Engineer: The target is PTS lactose/cellobiose transporter subunit IIA from Propionibacterium freudenreichii.

Target sequence: MGDNTEDRSVDASASPTNASASTPDAGNYRDLPDDLPPADLVALNDPSGTPSTLAFRMIALAGEARSLAMRAIAAAESGGFVDAESLIEQAHGSYDRAHQVQKALTEAHRRDIQPAVDLLLVHAHDHLVMAQMALDNAEIITRLYRRITALEAEPRLTRE

Starting minibinder sequence: SMTDDEDDAPSVAGLKIGLRLLFALEPDVDPDELLRIVRLATAPQRMRDGAREVVAEHRAARA

The predicted pose of the binder on its target:
């Protein structure tokens, strides 16, 4: 009796008519949705702000990218390669946004050198590098698990 | 604790370190703007919960 929303139960769950979306073409992710709220687009891509808040944006976005890459590794370990590839694509999106904030941060810092924030800038750059390494590792590790899974499926190897 | 990584995933631990460093450098920054940045940049609830924890510590230290 606690279910009072029609969106969860009524029409979407019963629609077998979405068979037309069976396969996205080659996982091509060319366009970001244009229907994101304008405030969210401005907040994520806005280069305005102090060097400190730009550095913190970098840390947050790099952390998201790293978290997604680590989840992709976990999915690949369990044989969920479609999920792993989707998580890697999302990680690249967050990383690319972090990299764009880094460009804005570099320009803002060049114009107004603020030595008090230098430690925060180093910390932010370290997290961007760690996110890049996690992404590279997720791609390599996912390929390795695909090969291991394929080898384990060969009748000759499983007998030996 | 900044050295206690056993409870936090590395990305959460890194976010919390960065947030504490920012508060040390700019104690008067609006914590609600920082929480908004985390909400817009991250999806995992654990990242958001970690940021709220550090904000609560900061507010308590300044009360």
């Amino acid at each position: 009796m606690g279910d009072n929303t029609e969106d969860r139960s009524v029409d979407a769950s019963a629609s077998p008519t979405n068979a037309s979306a069976s396969t996205p073409d080659a996982g091509n992710y060319r366009d970001l949705p244009d229907d994101l709220p304008p405030a969210d687009l401005v907040a994520l891509n806005d280069p305005s702000g102090t060097p400190s808040t730009l550095a913190f944006r970098m840390i947050a976005l790099a952390g998201e990218a790293r978290s997604l890459a680590m989840r992709a590794i976990a999915a690949a370990e369990s044989g969920g390669f479609v999920d792993a590839e989707s998580l890697i694509e999302q990680a690249h999106g967050s990383y690319d946004r972090a990299h764009q904030v880094q460009k804005a941060l570099t320009e803002a810092h060049r114009r107004d050198i603020q030595p008090a924030v230098d430690l925060l800038l180093v910390h932010a750059h370290d997290h961007l590098v760690m996110a890049q390494m996690a992404l590279d590792n997720a791609e390599i590790i996912t390929r390795l698990y695909r090969r291991i899974t394929a080898l384990e499926a060969e009748p000759r190897l499983t007998r030996e | 604790s900044m050295t206690d990584d056993e409870d936090d995933a590395p990305s959460v631990a890194g976010l919390k370190i960065g947030l504490r460093l920012l508060f040390a450098l700019e104690p008067d920054v609006d914590p609600d703007e920082l929480l908004r940045i985390v909400r817009l940049a991250t999806a995992p609830q654990r990242m958001r919960d970690g940021a709220r924890e550090v904000v609560a510590e900061h507010r308590a230290a300044r009360a």

Analyst: Every complex discussed here is a computed model, and every binding outcome is a prediction rather than a measurement.

Engineer: The first binder mutant is L21E+R36F. Leu21 in helix 1 lies against the target's Leu119, Leu120 and His123, while Arg36 in helix 2 has no steady partner. What happens?

Analyst: It ranks lower than the start and cannot be placed reliably. Putting a charge against two leucines is probably costly, though the swaps aren't separated.

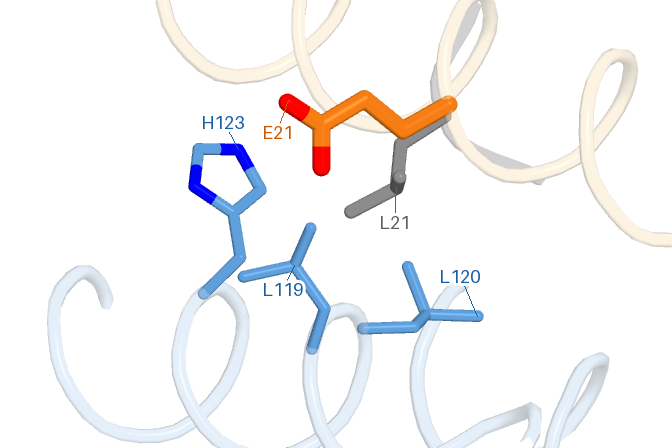
L21E near target Leu119, Leu120 and His123, with the old side chain gray, the new one orange and target residues blue. The close-ups each come from a single predicted structure, whose polar contacts are dashed; a bond that most other predictions lack is treated as absent in the text.

Engineer: What about E26K+L40Y? Glu26, in a loop, hydrogen-bonds to target Ser52, and Leu40 in helix 2 touches the target's Asp40.

Analyst: Predicted affinity is lower, and the binding geometry is uncertain. Losing the hydrogen-bond acceptor or adding a bulky ring could be responsible.

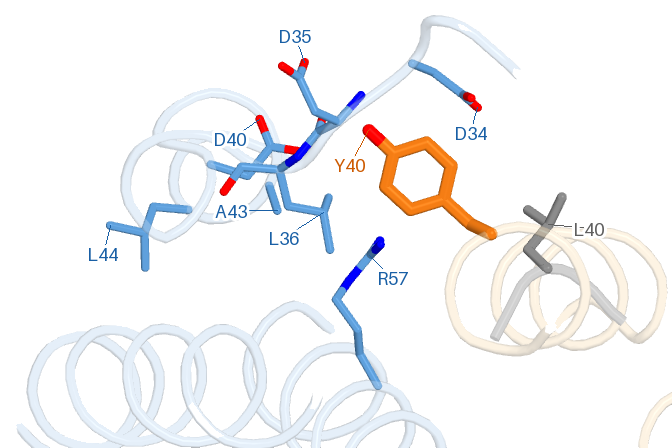
L40Y with target residues including Asp40, Leu44 and Arg57.

Engineer: And I17Y+R36V? Ile17 in helix 1 rests on target His123; Arg36 has no regular contact.

Analyst: The modelled interaction gets weaker. No dependable arrangement emerges, so crowding of the histidine by tyrosine is only a guess.

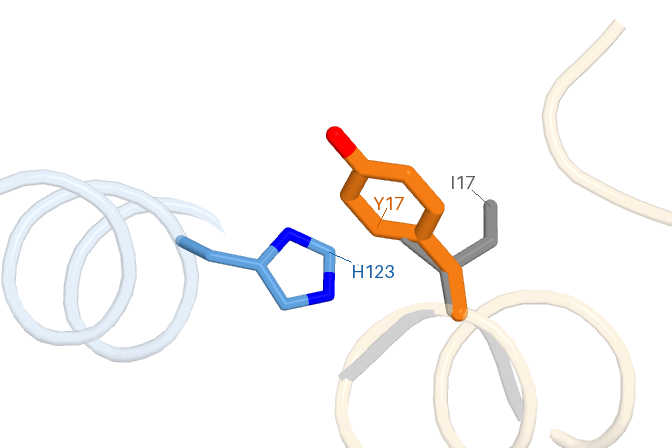
I17Y beside target His123.

Engineer: L25E alone changes a helix 1 leucine that meets target Val117 and Leu120. How does it fare?

Analyst: It ranks lower, with no trustworthy placement. The starting binder may depend on that hydrophobic contact to stay seated.

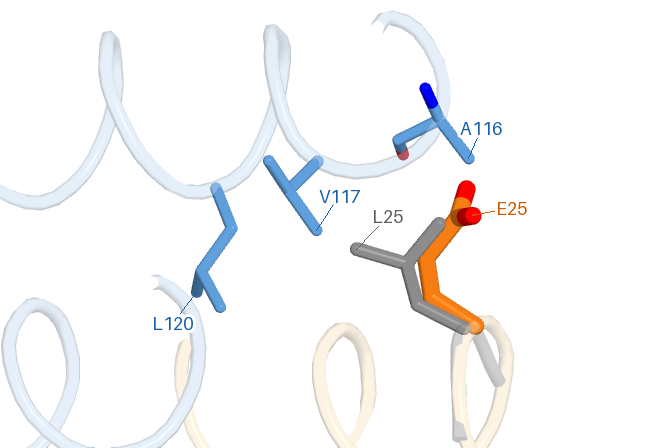
L25E near target Ala116, Val117 and Leu120.

Engineer: L15F+L21S changes two helix 1 leucines. Leu15 touches target Phe56 and Ala60, and Leu21 covers target Leu119, Leu120 and His123.

Analyst: Predicted affinity is lower, so the start remains the parent sequence. The complex is uncertain; phenylalanine may be too large, or serine too small and polar.

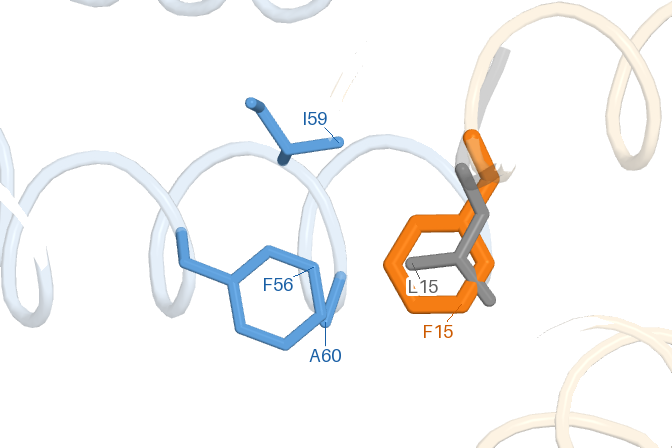
L15F near target Phe56, Ile59 and Ala60.

Engineer: What of D7L+L40E? Asp7 in helix 1 has no steady contact, and Leu40 sits against the target's Asp40.

Analyst: It ranks far higher and becomes the parent sequence. Leu7 nestles against target Met70, Arg71 and Ala74, and Glu40 forms a salt bridge with target Arg57. The binder's Met2 also reaches target Met70, while its Asp4 and Asp8 pair with target Arg71. Leucine plausibly anchors the start of the helix, though this mutant alone can't divide the credit.

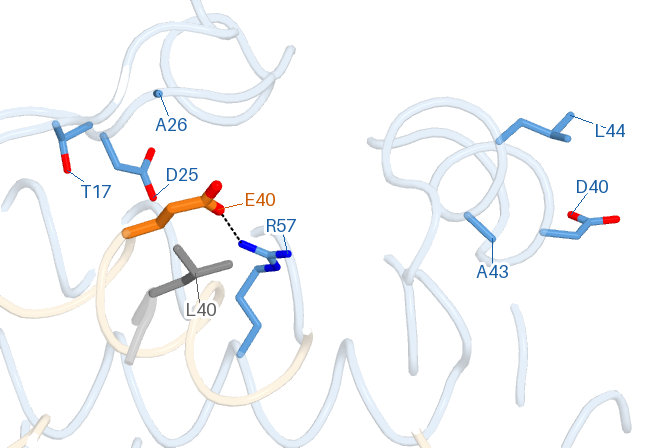
L40E with target residues including Asp40, Leu44 and Arg57.

Engineer: Then what does E40T do, replacing the glutamate paired with target Arg57?

Analyst: Predicted affinity is about the same, and Glu40 stays. Threonine only grazes target Asp40 and Arg57, so the salt bridge seems dispensable, which points toward Leu7 for the earlier gain.

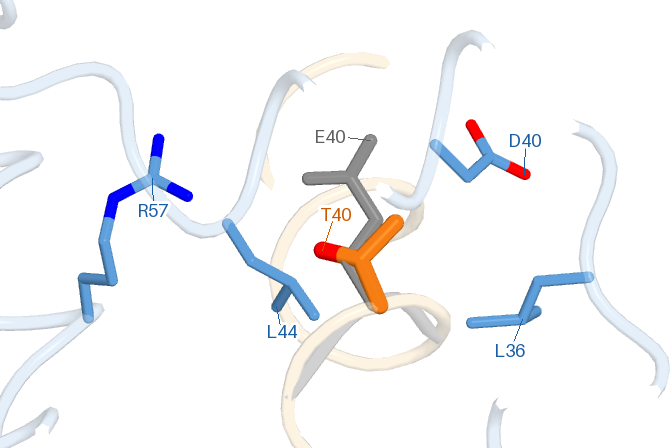
E40T near target Leu36, Asp40, Leu44 and Arg57.

Engineer: How does L25E do on this parent sequence, where Leu25 still meets target Val117 and Leu120?

Analyst: The modelled interaction gets stronger, and the swap is kept. Glu25 touches target Ala116, and binder Leu7 gains a backbone hydrogen bond to target Arg66. The contacts don't clearly explain the reversal; perhaps a binder anchored elsewhere can afford a polar residue here.

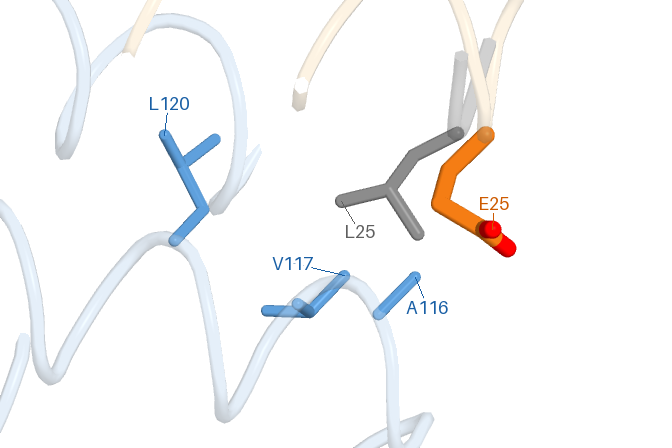
L25E beside target Ala116, Val117 and Leu120.

Engineer: Next is I17E+L34A. Ile17 contacts target His123, and Leu34 in helix 2 contacts target Phe56.

Analyst: Predicted affinity is higher, and both swaps join the parent sequence. Glu17 still lies against the histidine, Ala34 hardly reaches the phenylalanine, and binder Leu7 loses its backbone hydrogen bond. Glutamate may suit the polar histidine ring, but neither swap is isolated.

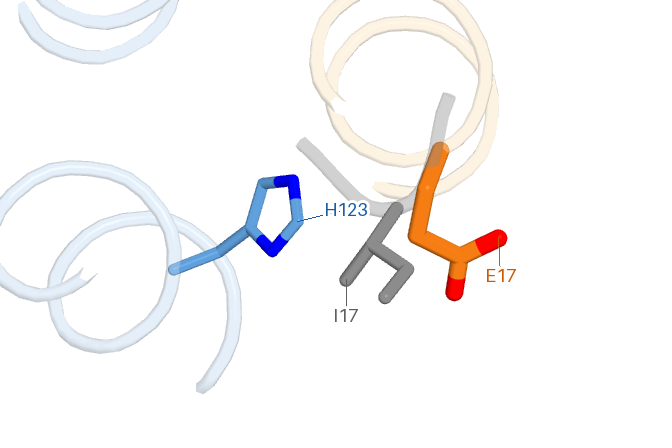
I17E beside target His123.

Engineer: And P10D+E40D? Pro10 in helix 1 leans on target Arg66, and Glu40 pairs with target Arg57.

Analyst: It ranks far lower. Asp10 gains a salt bridge to target Arg66, but the binder shifts, its Asp40 scarcely reaches target Arg57, and its Leu7 and Leu22 lose target Arg71 and Thr53, respectively. Since threonine is tolerated at binder position 40, losing the proline is the likelier cause.

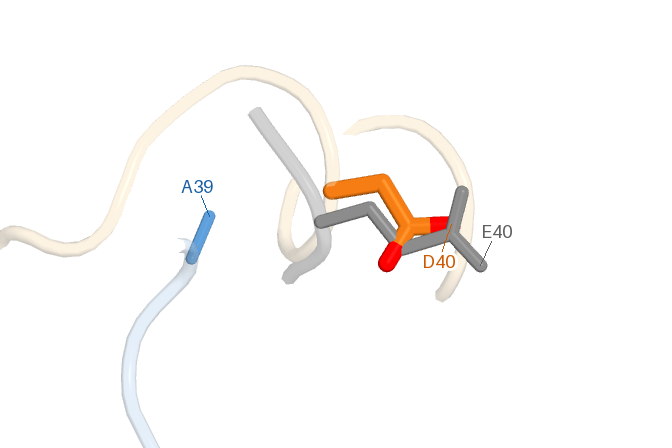
E40D near target Ala39.

Engineer: Binder Arg36 now sits near target Arg57, a like charge. What does R36D do?

Analyst: The ranking is essentially unchanged, and the swap isn't kept. Asp36 has no steady partner. Binder Glu40 gains a salt bridge with target Arg97 but approaches the target's Asp40, so the charge effects may cancel.

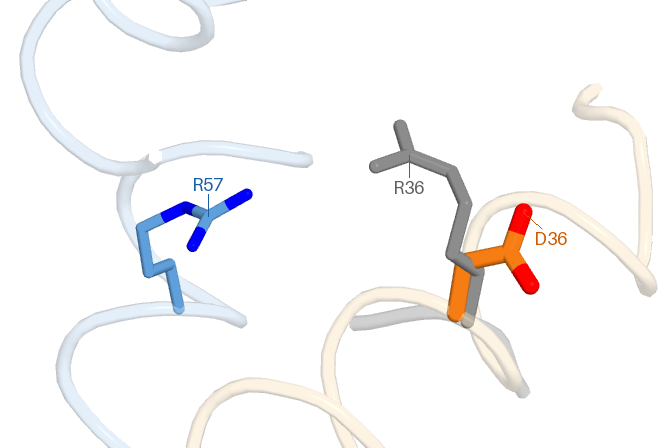
R36D near target Arg57.

Engineer: What about R52E in helix 3, where Arg52 makes no lasting target contact?

Analyst: Predicted affinity holds level, and Arg52 stays. Glutamate finds no partner either, presumably being too far away.

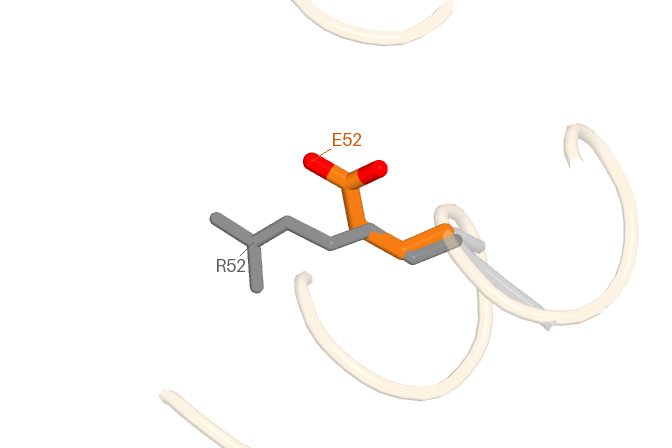
R52E, with no target residue close enough to draw.

Engineer: Consider L7E+T42V. Leu7 touches target Met70 and Arg71, and loop residue Thr42 touches target Ala60 and Glu64.

Analyst: The modelled interaction gets much weaker, with no reliable placement. That fits a need for a hydrophobic anchor at binder position 7, although the valine may contribute.

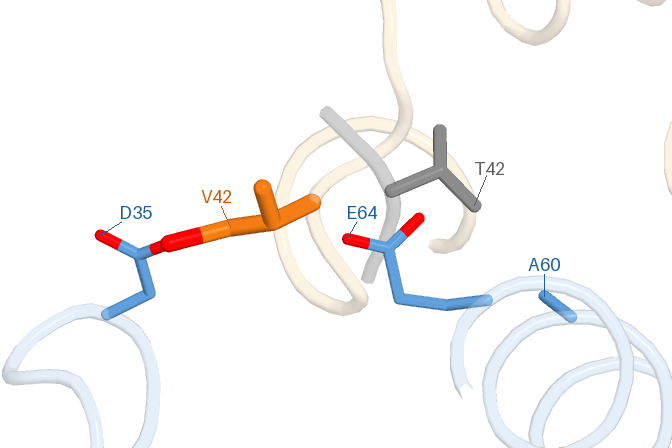
T42V near target Asp35, Ala60 and Glu64.

Engineer: How about E25D+A41L? Glu25 now lies against target Leu120 and the like-charged Asp118. Ala41 in helix 2 meets target Ala60 and Leu61.

Analyst: This mutant ranks lower. Asp25 only brushes target Ser52, Ala116 and Leu120, while Leu41 keeps alanine's partners. Aspartate may be too short, or leucine too bulky.

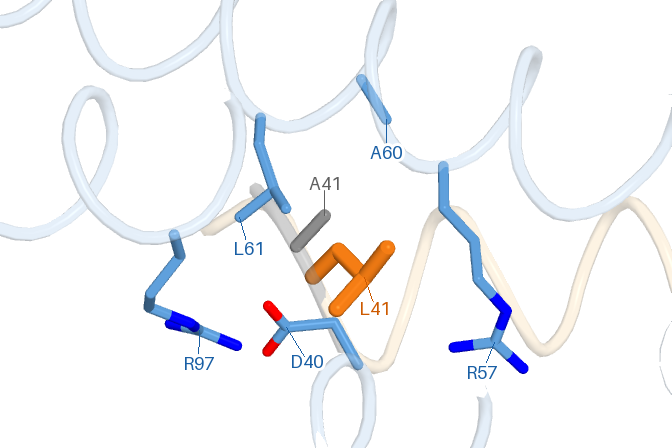
A41L with target residues including Arg57, Ala60 and Leu61.

Engineer: And G18A+E25L? Gly18 in helix 1 makes a backbone hydrogen bond to target His123, and Glu25 adjoins target Asp118 and Leu120.

Analyst: Predicted affinity is lower. Ala18 meets target Phe56 and Ile59, and Leu25 meets target Leu119 and Leu120. However, binder Gly14 loses its hydrogen bond to target His123, and binder Pro10 and Leu22 lose contacts too. Even a methyl may lift the helix, though undoing L25E could also explain it.

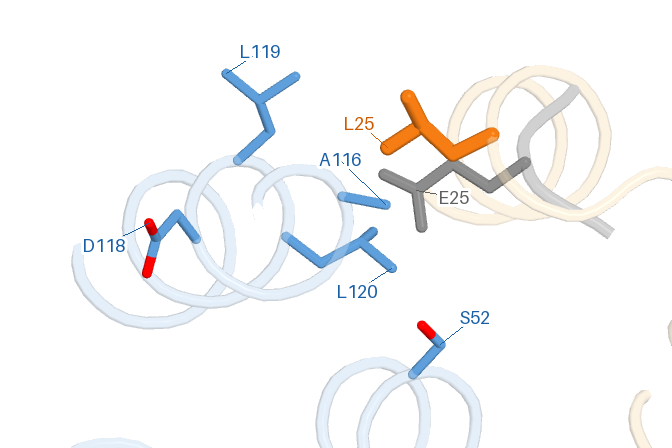
E25L with target residues including Asp118, Leu119 and Leu120.

Engineer: L19W replaces a helix 1 leucine resting on target Phe56. What follows?

Analyst: The modelled interaction gets far weaker. Trp19 contacts target Phe56 and Ile59 and hydrogen-bonds to the former's backbone, but the binder moves. Its Met2 and Leu7 leave target Met70, and its Pro10 leaves target Arg66. The large ring apparently gains local contacts at the expense of distant ones.

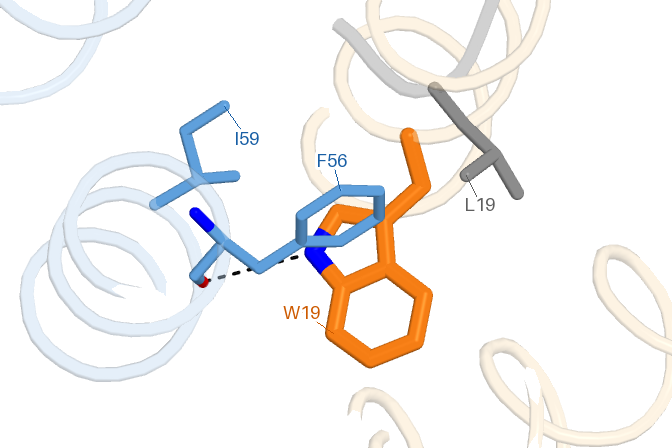
L19W near target Phe56 and Ile59.

Engineer: What about P10A+G18E? Pro10 touches target Arg66, and Gly18's backbone bonds to target His123.

Analyst: It ranks far lower, and no convincing complex emerges. Glutamate probably lacks room where glycine sat, though losing the proline may also matter.

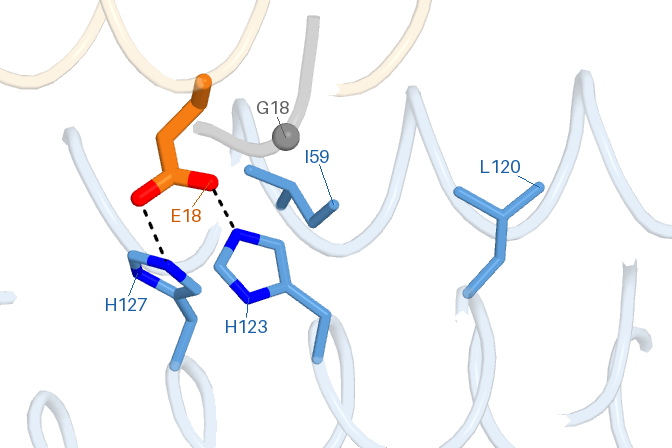
G18E near target Ile59, Leu120, His123 and His127.

Engineer: R36D+E40Q changes two neighbours of target Arg57: the like-charged Arg36 and the salt-bridged Glu40.

Analyst: Predicted affinity is about the same, and neither swap is kept. Asp36 makes no steady contact, while Gln40 hydrogen-bonds to target Arg57 and has a backbone hydrogen bond with target Arg97. Charge again looks optional here.

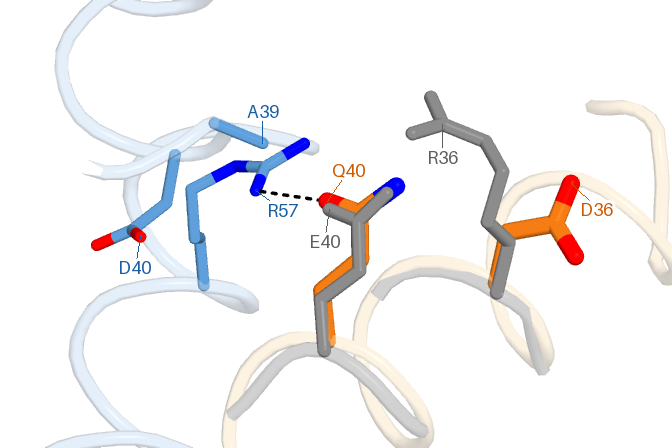
R36D+E40Q near target Ala39, Asp40 and Arg57.

Engineer: And I37S? Ile37 in helix 2 lies across target Phe56 and Arg57.

Analyst: Predicted affinity is much lower. Ser37 hydrogen-bonds to target Thr53 and still touches the phenylalanine, but the binder shifts. Isoleucine's hydrophobic bulk probably holds helix 2 in place.

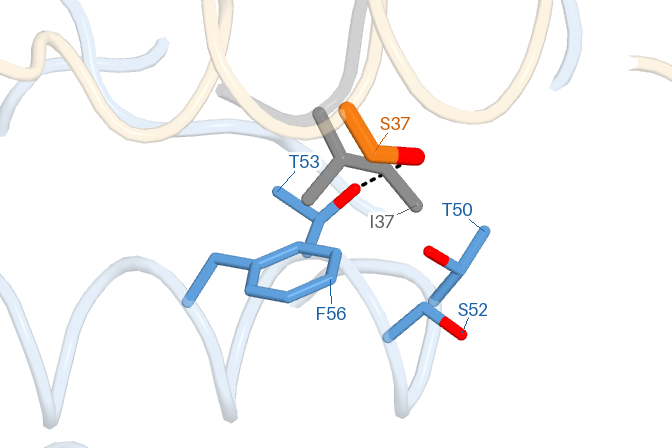
I37S near target Thr50, Ser52, Thr53 and Phe56.

Engineer: Which sequence ranks highest overall?

Analyst: The one carrying D7L+I17E+L25E+L34A+L40E. It ranks far higher than the start, and its interface is predicted with confidence.

Final sequence: SMTDDELDAPSVAGLKEGLRLLFAEEPDVDPDEALRIVREATAPQRMRDGAREVVAEHRAARA

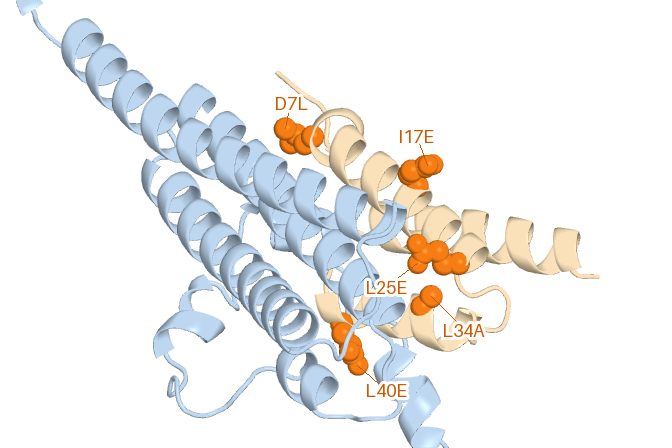
The whole final complex, with the target pale blue, the binder pale orange and side chains that differ from the start as orange spheres.

Engineer: So what does this target want from a binder?

Analyst: The predictions favor aliphatic side chains around target Phe56, supplied by binder Leu15, Leu19, Leu22, Ile37 and Val38, with binder Leu21 covering target Leu119 and Leu120. They also favor a leucine at binder position 7 against target Met70, flanked by acidic residues that pair with target Arg71.

Near target His123, the preferred binder has glycines at 14 and 18 and glutamate at 17. It also retains Pro10, Glu26 and a small Ala41, though the evidence for these comes from contacts and paired swaps. Glutamate at binder position 25 helps only once D7L+L40E is present, while positions 36, 40 and 52 accept some polar alternatives.

The predictions argue against tryptophan at binder position 19 and serine at 37, and less directly against negative charge at 7, polar residues at 21 and anything larger than glycine at 18. They favor keeping the whole binder seated over adding a local hydrogen bond or salt bridge.